Scientist: The target is a DUF6252 family protein from Aquimarina, or possibly one domain of it.

Target sequence: MKKFLLLFVIVSVLSSCSKDDDSSAISFGRATLKIGSVEKVFTQANSFNNGVLTLGNTEEEIAGLFFPIPTTFPITYDMDTEDIITGHYIIGGKRYNATNGILGIGKMGSLTITITAYSNSKISGTFEFIAISDDGEEIHVQQGVFDEIPDLDSIID

Starting minibinder: SETIEQLRIVRAALRALRKKIQRRKDNGDDDDNDDLADILYDLDEERHRLIQKLKEEQEEQQQ

Predicted structure:
């Protein structure tokens, strides 16, 4: 009798936790960039902790940035920055990387990132990079723009 | 949900990576065989995969 009652309480608690998790709603942002004359539009842009930005639209085409947590706005990171910055592009299963090559990481391509604002858990900025694949192929990303990209930390607790 | 818990793990790993970067910066250790960029790319790809999974779970609920 008491053992059966305890099982009911446990199931009820688990159901409540499941409902709370299931009520989470993800909000995405929009980012754009150009490769040559072709504009790419990403509708699933998101960030973690003001320093990781994913611009992916599908599993097969992804762009992303990594930069120090900004302390002032606006702030520009470039190849002379004394902290690690990276940019990457993945398309057709092929990864292209750009980095300023600091702290033991090999320099690759070129990268400039400007963070213009962080407000209301959303981040805005611009970027451009030249990323390089393992076989030496280059991708030139220009006129990158992201505006009010949600920080997902609050959504996952 | 299991997907949210996995995202929390990835977030913790990214925070640990930032601490490692800061420690190297503080110690002036610039000769290290660790590939911090590859670690970051793997974590970001996993994060993207998990976010897509969470989006699909929300769409399934709404039919």
């Amino acid at each position: 009798m008491k053992k059966f009652l305890l099982l009911f309480v446990i199931v009820s608690v688990l159901s409540s936790c499941s409902k709370d998790d299931d009520s989470s709603a993800i909000s995405f942002g929009r980012a754009t960039l150009k490769i040559g004359s072709v504009e790419k539009v990403f509708t699933q842009a998101n960030s973690f902790n003001n320093g990781v930005l994913t611009l992916g639209n599908t599993e097969e085409e992804i762009a992303g940035l990594f930069f120090p947590i900004p302390t002032t706005f606006p702030i520009t990171y470039d190849m002379d920055t004394e902290d690690i910055i990276t940019g990457h592009y993945i398309i057709g299963g092929k990864r292209y990387n750009a980095t300023n090559g600091i702290l033991g990481i090999g320099k690759m391509g070129s990268l400039t990132i400007t963070i213009t604002a962080y407000s209301n858990s959303k981040i805005s900025g611009t970027f451009e990079f030249i990323a390089i694949s393992d076989d030496g192929e280059e991708i030139h990303v220009q006129q990158g723009v992201f505006d009010e990209i949600p920080d997902l930390d609050s959504i996952i607790d | 949900s299991e997907t949210i818990e996995q995202l929390r793990i990835v977030r913790a790993a990214l925070r640990a990576l930032r601490k490692k970067i800061q420690r190297r910066k503080d110690n002036g250790d610039d000769d290290d065989n660790d590939d911090l960029a590859d670690i970051l790319y793997d974590l970001d790809e996993e994060r993207h995969r998990l976010i897509q999974k969470l989006k699909e779970e929300q769409e399934e609920q709404q039919q």

Colleague: All structures and outcomes here are computed predictions, untested by experiment.

Scientist: The first round makes L14F in the binder's first helix, where leucine touches target Phe48 and Val52. What happens?

Colleague: Predicted affinity increases, so this becomes the running best. Phenylalanine keeps both partners and reaches target Phe66. The larger ring probably fills this hydrophobic patch better.

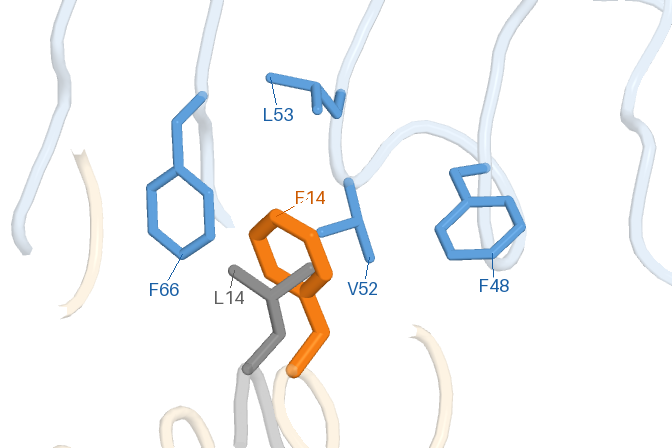
L14F near target Phe48, Val52 and Phe66, with the old side chain gray, the new orange and target residues blue. Each close-up shows one of several predicted models, with close polar atoms joined by dashes; the text follows the consensus of the predictions, so the two can differ.

Scientist: What about L36Y, in the second helix? That leucine rests against target Ile105.

Colleague: The modelled interaction gets weaker. Tyrosine meets target Leu103 instead, the binder repositions, and its salt bridges to target Asp83 and Arg95 are lost or rearranged. The bulkier ring may not fit the original arrangement.

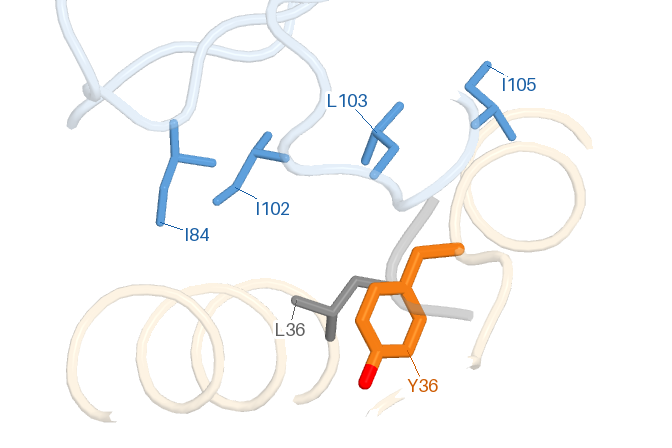
L36Y near target Leu103 and Ile105.

Scientist: Next is D44M/R47K. Binder Asp44 bonds to target His88 and Arg95; binder Arg47 contacts target Asn46, Ser47 and Phe48.

Colleague: Predicted affinity holds level, and the pair isn't kept. The binder settles differently, with methionine against target Val52, Gly64, Phe66 and His88, and lysine hydrogen-bonding to target Asn46 and Thr54. New packing may simply offset the lost salt bridge.

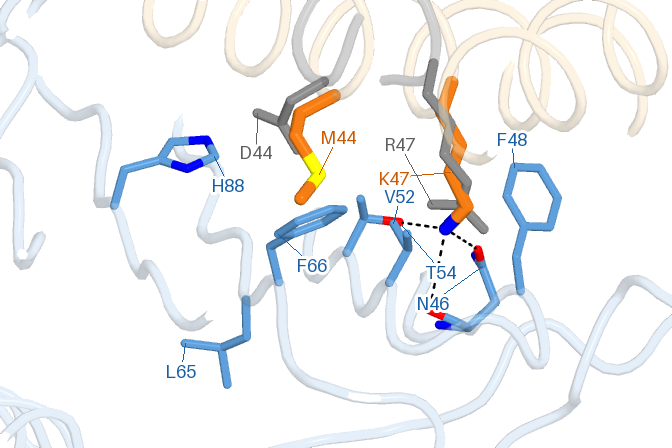
D44M/R47K near target Asn46, Thr54, Phe66 and His88.

Scientist: And R24E/D42E/L43A/R47H? Binder Arg24 bonds to target Leu103's backbone, Arg47 has those same partners, and the other two have no lasting contact.

Colleague: That set is predicted to be damaging. In an altered placement, binder Glu24 loses contact, Glu42 and Ala43 meet target Phe4, and His47 bonds to target Thr54. The lost backbone bond might matter, but no edit is isolated.

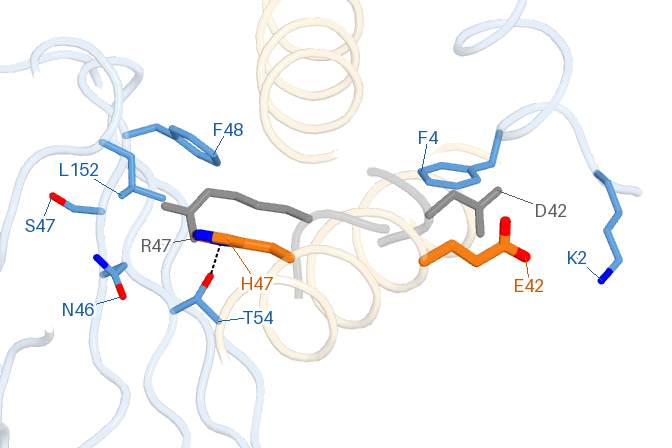
R47H and D42E near target Phe4, Asn46 and Thr54.

Scientist: Now D44M/E45M/R47K/Q52L. Besides the earlier pair, it replaces binder Glu45, salt-bridged to target Arg95, and Gln52, hydrogen-bonded to target Asn57.

Colleague: The modelled interaction gets stronger, and all four edits carry forward. The binder shifts, laying Met45 against target Ile62 and Ile90, and Leu52 against target Gln44, Thr58 and Glu59. Since D44M/R47K alone is neutral, the gain seems to need at least one added edit, perhaps because it extends the nonpolar face across the target's strands.

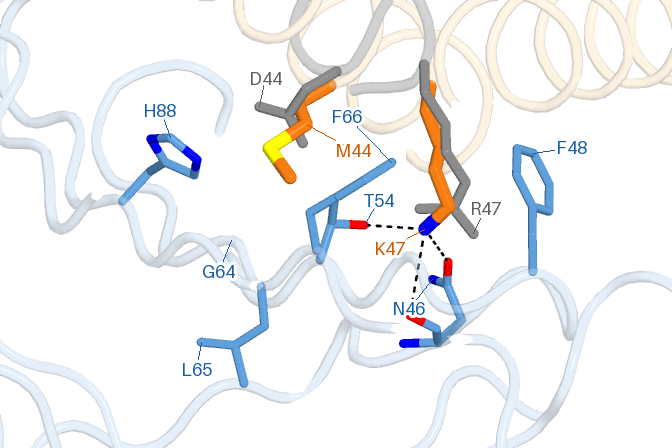
R47K and D44M near target Asn46, Thr54, Gly64 and His88.

Scientist: How does R8H/I51V/L52G/K55R fare? Binder Arg8 bonds to target Ile156's backbone, while Ile51, Leu52 and Lys55 cover the area around target Phe28 and Gln44.

Colleague: It's predicted to be tolerated, without replacing the running best. Histidine preserves the bond, valine and arginine still meet target Phe28, and glycine only grazes target Gln44. Binder Leu52 therefore looks dispensable, at least in this combination.

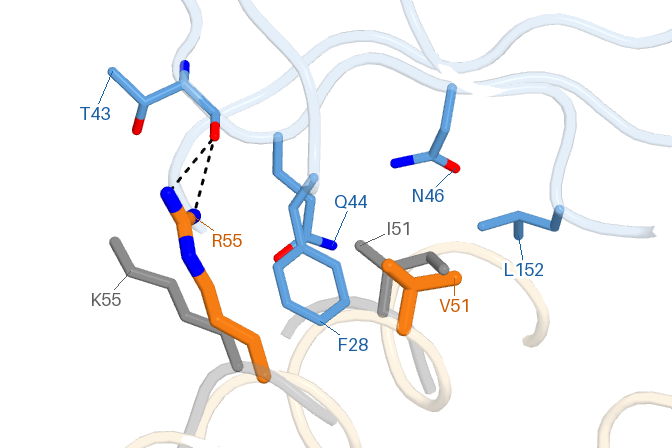
I51V and K55R near target Phe28, Thr43 and Gln44.

Scientist: Take H48F. The binder's histidine touches target Gly56 and Ile62 and bonds to target Thr58's backbone.

Colleague: Predicted affinity is essentially unchanged, so histidine stays. The new ring spreads onto target Gln44, Asn57 and Glu59, which may compensate for the missing hydrogen bond.

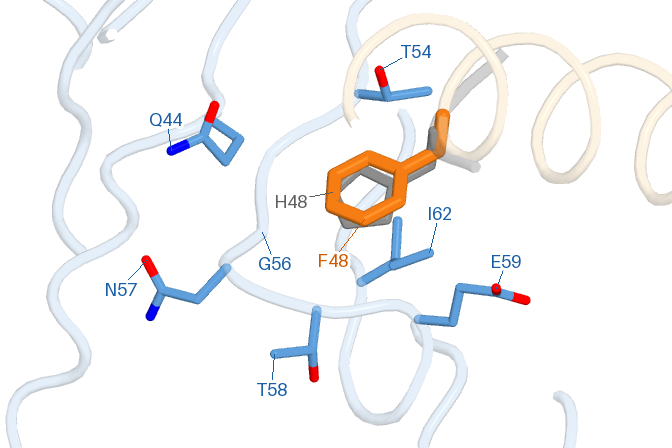
H48F near target Gln44, Gly56, Thr58 and Ile62.

Scientist: What of R8M/L40Y? Binder Arg8 holds target Ile156, and Leu40 sits among target Phe66, His88 and Leu103.

Colleague: Predicted affinity decreases. Methionine touches target Ile156 but cannot make the backbone bond. Tyrosine bonds to target His88, while binder Asp38 loses its salt bridge with target Arg95. Either the missing bond or crowding by the ring could be responsible.

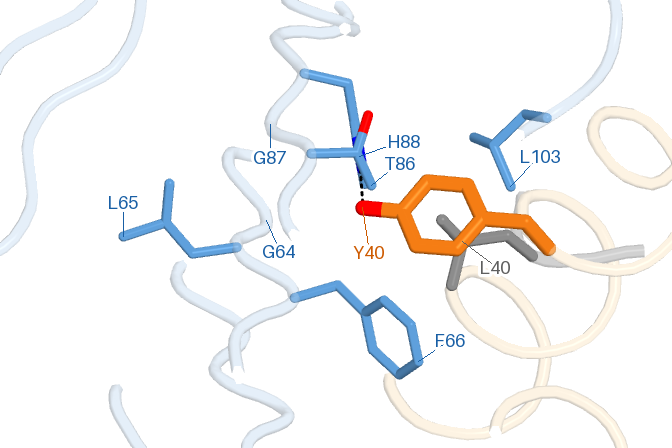
L40Y near target Phe66, Thr86, His88 and Leu103.

Scientist: Then K25N, where the binder's lysine forms a salt bridge with target Glu82 and touches target Asp83?

Colleague: The modelled interaction is about as strong as before, and the edit isn't adopted. Asparagine just rests against target Ile84. The salt bridge apparently adds little, as is common for those exposed to water.

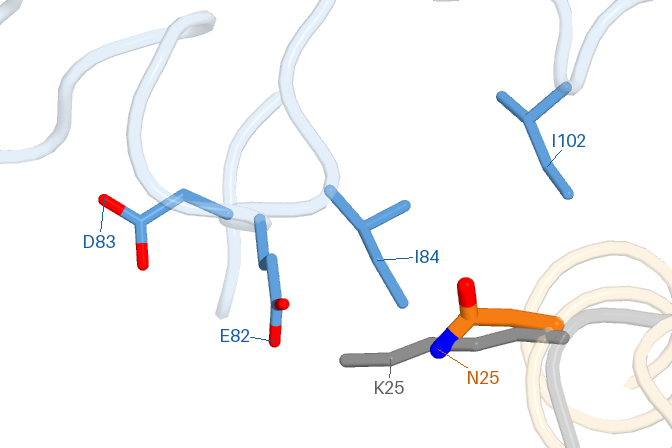
K25N near target Glu82, Asp83 and Ile84.

Scientist: Consider F14L/R24K/M44H/H48F. Binder Phe14 covers the hydrophobic patch, Arg24 bonds to target Ile102, Met44 touches target Thr54, Gly64, Leu65 and His88, and His48 bonds to target Thr58.

Colleague: Together they weaken the modelled interaction. Lysine keeps its bond and binder Phe48 spreads out again, but Leu14 loses target Phe66, and His44 bonds to target Thr54 while losing target Leu65 and His88. Undoing the first round's gain is a plausible cause, though M44H may contribute.

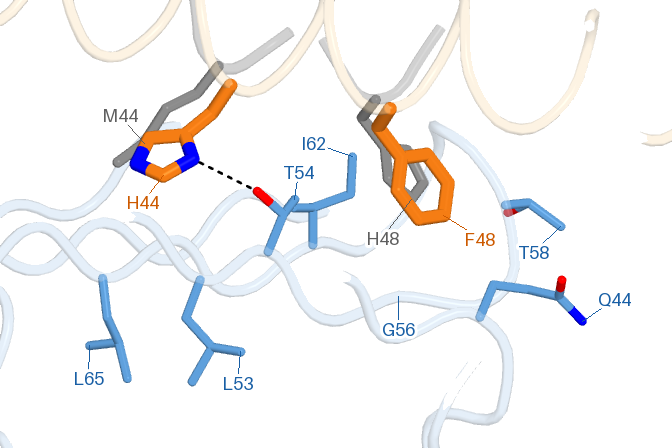
H48F and M44H near target Thr54, Gly56, Ile62 and Leu65.

Scientist: What does L7Q do? The binder's leucine leans on target Ile156.

Colleague: It's predicted to be tolerated, though it isn't kept. Glutamine touches the same residue, suggesting that an uncharged side chain of similar size can serve here.

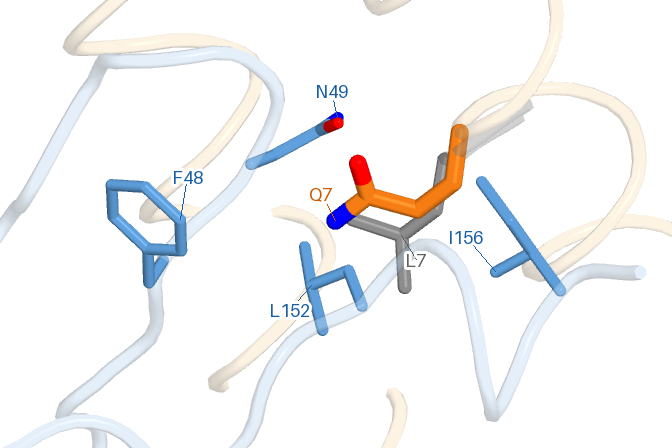
L7Q near target Leu152 and Ile156.

Scientist: And R18Q? Binder Arg18 bonds to the backbones of target Asn50 and Phe67 and lies against target Phe66 and Ile69.

Colleague: Predicted affinity stays about the same, and arginine remains. The shorter glutamine engages only target Asn50, through both backbone and side chain. Those bonds may make up for the lost reach.

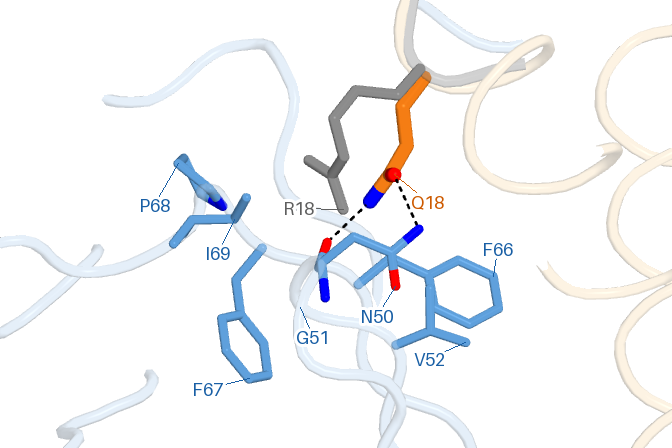
R18Q near target Asn50, Phe66, Phe67 and Ile69.

Scientist: Next comes R8M/K47A. Binder Arg8 bonds to target Ile156; Lys47 bonds to target Asn46 and Thr54 and touches target Phe48.

Colleague: The pair is predicted to be damaging. Methionine again lacks the backbone bond, and alanine hardly reaches target Thr54. Stripping away the lysine's hydrogen bonds looks costly, but R8M appears in both this and an earlier losing set, so the blame is uncertain.

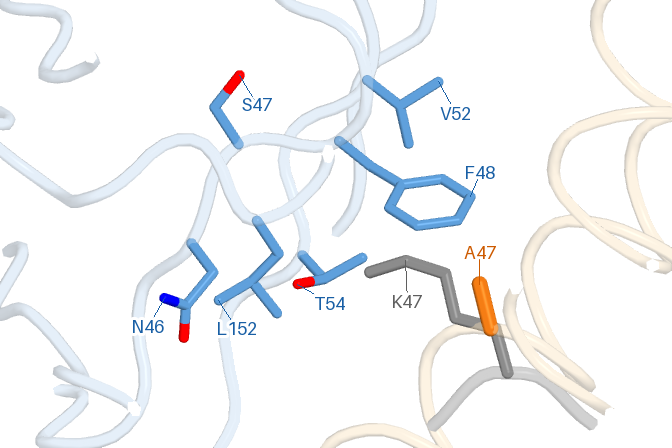
K47A near target Asn46, Phe48 and Thr54.

Scientist: How about D34W in the binder's loop? The aspartate only brushes target Leu103.

Colleague: The modelled interaction is no stronger or weaker, so the running best stands. Tryptophan finds no consistent partner, and bulk presumably offers little without a surface to cover.

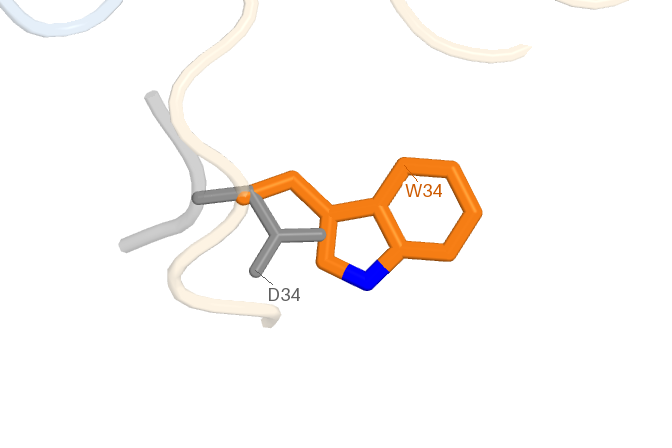
D34W, with no target residue close enough to be drawn.

Scientist: Now K25R/Y41G. Binder Lys25 pairs with target Glu82, and Tyr41 lies against target Ile90 and Arg95.

Colleague: This is predicted to be advantageous and becomes the running best. Arginine keeps the salt bridge and adds contact with target Ile84 and Ile102, while glycine makes only faint contact. Removing the ring might let the helix seat better, despite glycine's usual cost to helix stability, but the two edits aren't separated.

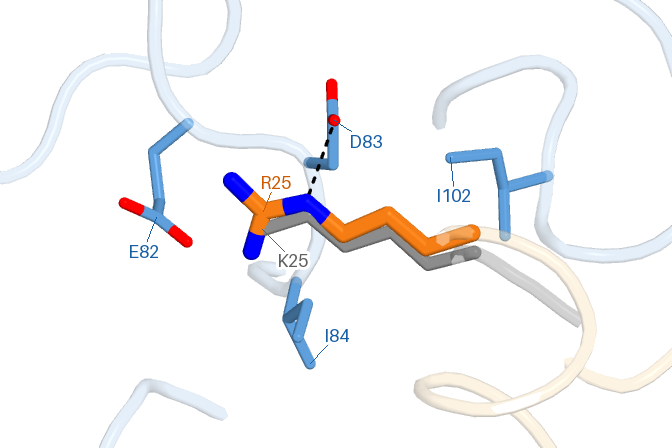
K25R near target Glu82, Ile84 and Ile102.

Scientist: What happens with L7K? The binder's leucine now touches target Leu152 as well as Ile156.

Colleague: Predicted affinity decreases. Lysine gains a salt bridge to target Asp153 and a bond to target Ile156's backbone, but binder Ile4 and Arg8 lose hold of Ile156. Given that glutamine is tolerated earlier, the trouble may be a long, charged side chain displacing its neighbours.

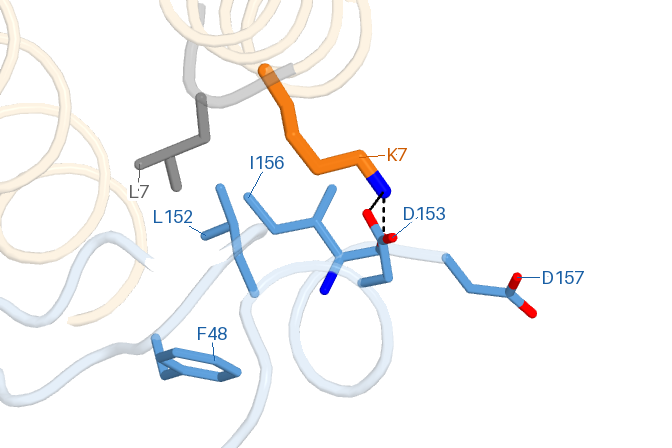
L7K near target Leu152, Asp153 and Ile156.

Scientist: And L17V/H48F? Binder Leu17 has no stable target partner, and His48 still meets target Gly56, Thr58 and Ile62.

Colleague: Predicted affinity hardly moves, and neither edit stays. Valine also sits clear of the target, and phenylalanine seems again to trade a hydrogen bond for wider contact.

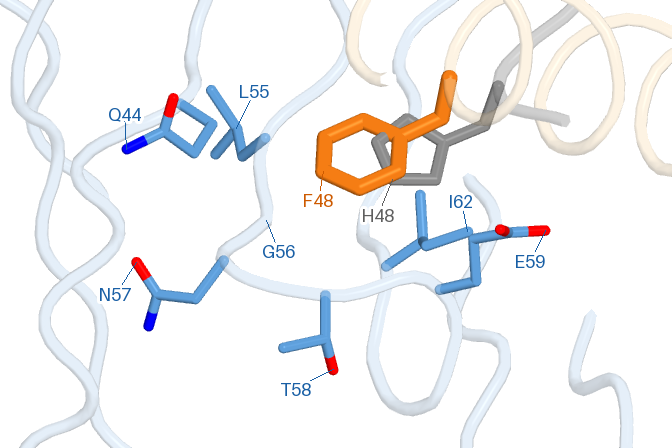
H48F near target Gly56, Thr58, Glu59 and Ile62.

Scientist: Take I21L/R24K/R25K/H48F. Binder Ile21 touches target Phe66, Ile84 and Leu103, Arg24 bonds to target Ile102, Arg25 pairs with target Glu82, and His48 bonds to target Thr58.

Colleague: The set is predicted to be tolerated, but isn't carried forward. Leucine loses target Phe66, binder Lys24 touches target Leu103, Lys25 pairs with target Asp83, and the ring spreads as before. Reverting position 25 without a net loss hints that Y41G matters in the earlier gain, although the other edits could be compensating.

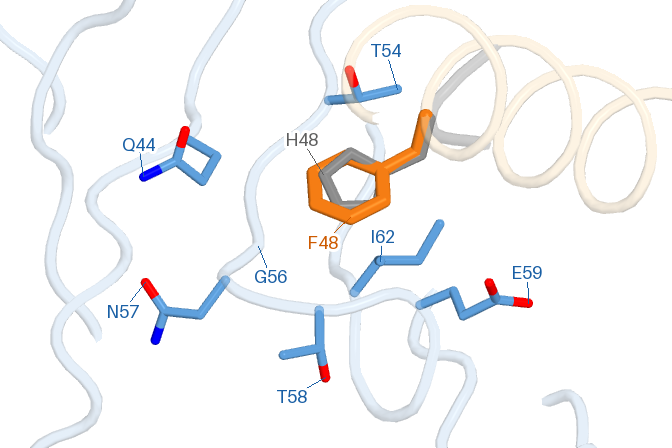
H48F near target Gln44, Asn57, Thr58 and Ile62.

Scientist: What about R8H/D38Y/H48Y/L52V? Binder Arg8 holds target Ile156, Asp38 bonds to target Arg95 and Asn97, His48 bonds to target Thr58, and Leu52 touches target Gln44 and Thr58.

Colleague: The modelled interaction gets weaker, so the set is dropped. Binder His8 keeps its bond, Tyr48 bonds to target Gln44 and Asn57, and Val52 makes little contact. Binder Tyr38 reaches target Ile105 and Asp134 but gives up the salt bridge to target Arg95. That loss is a reasonable suspect, though no variant isolates it.

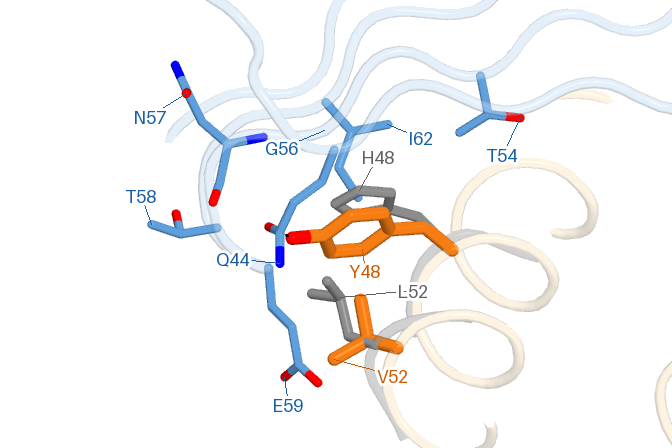
H48Y and L52V near target Gln44, Asn57 and Thr58.

Scientist: Which design is best overall?

Colleague: The one carrying L14F/K25R/Y41G/D44M/E45M/R47K/Q52L. Its predicted affinity is far higher than the starting design's, and its interface is modelled with confidence.

Final sequence: SETIEQLRIVRAAFRALRKKIQRRRDNGDDDDNDDLADILGDLMMEKHRLILKLKEEQEEQQQ

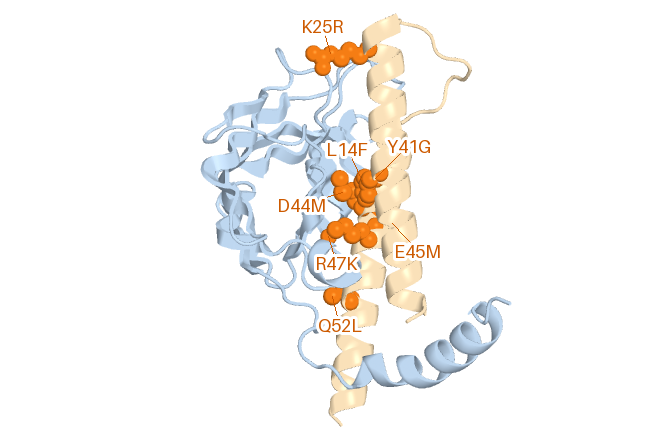
The final complex, with the target pale blue, the binder pale orange and side chains that differ from the start as orange spheres.

Scientist: So what does this target want from a binder?

Colleague: The predictions favor a nonpolar centre with hydrogen bonds around it. The clearest preference is phenylalanine over leucine at binder position 14, against target Phe48, Val52 and Phe66. Methionines at binder positions 44 and 45 cover the target's strands, alongside Lys47, which bonds to target Asn46 and Thr54, although these help only as part of a group. Glycine at binder position 41 with arginine at 25 is also favored.

More tentatively, the predictions favor a hydrogen-bond donor at binder position 8 for target Ile156's backbone, and aspartate at 38 for target Arg95. Binder positions 18, 25, 34 and 48 accept some variation. The edits to avoid are lysine at binder position 7 and tyrosine at 36, with tyrosine at 40 and alanine at 47 under suspicion. A new contact seems worth having only if it leaves its neighbours' contacts in place.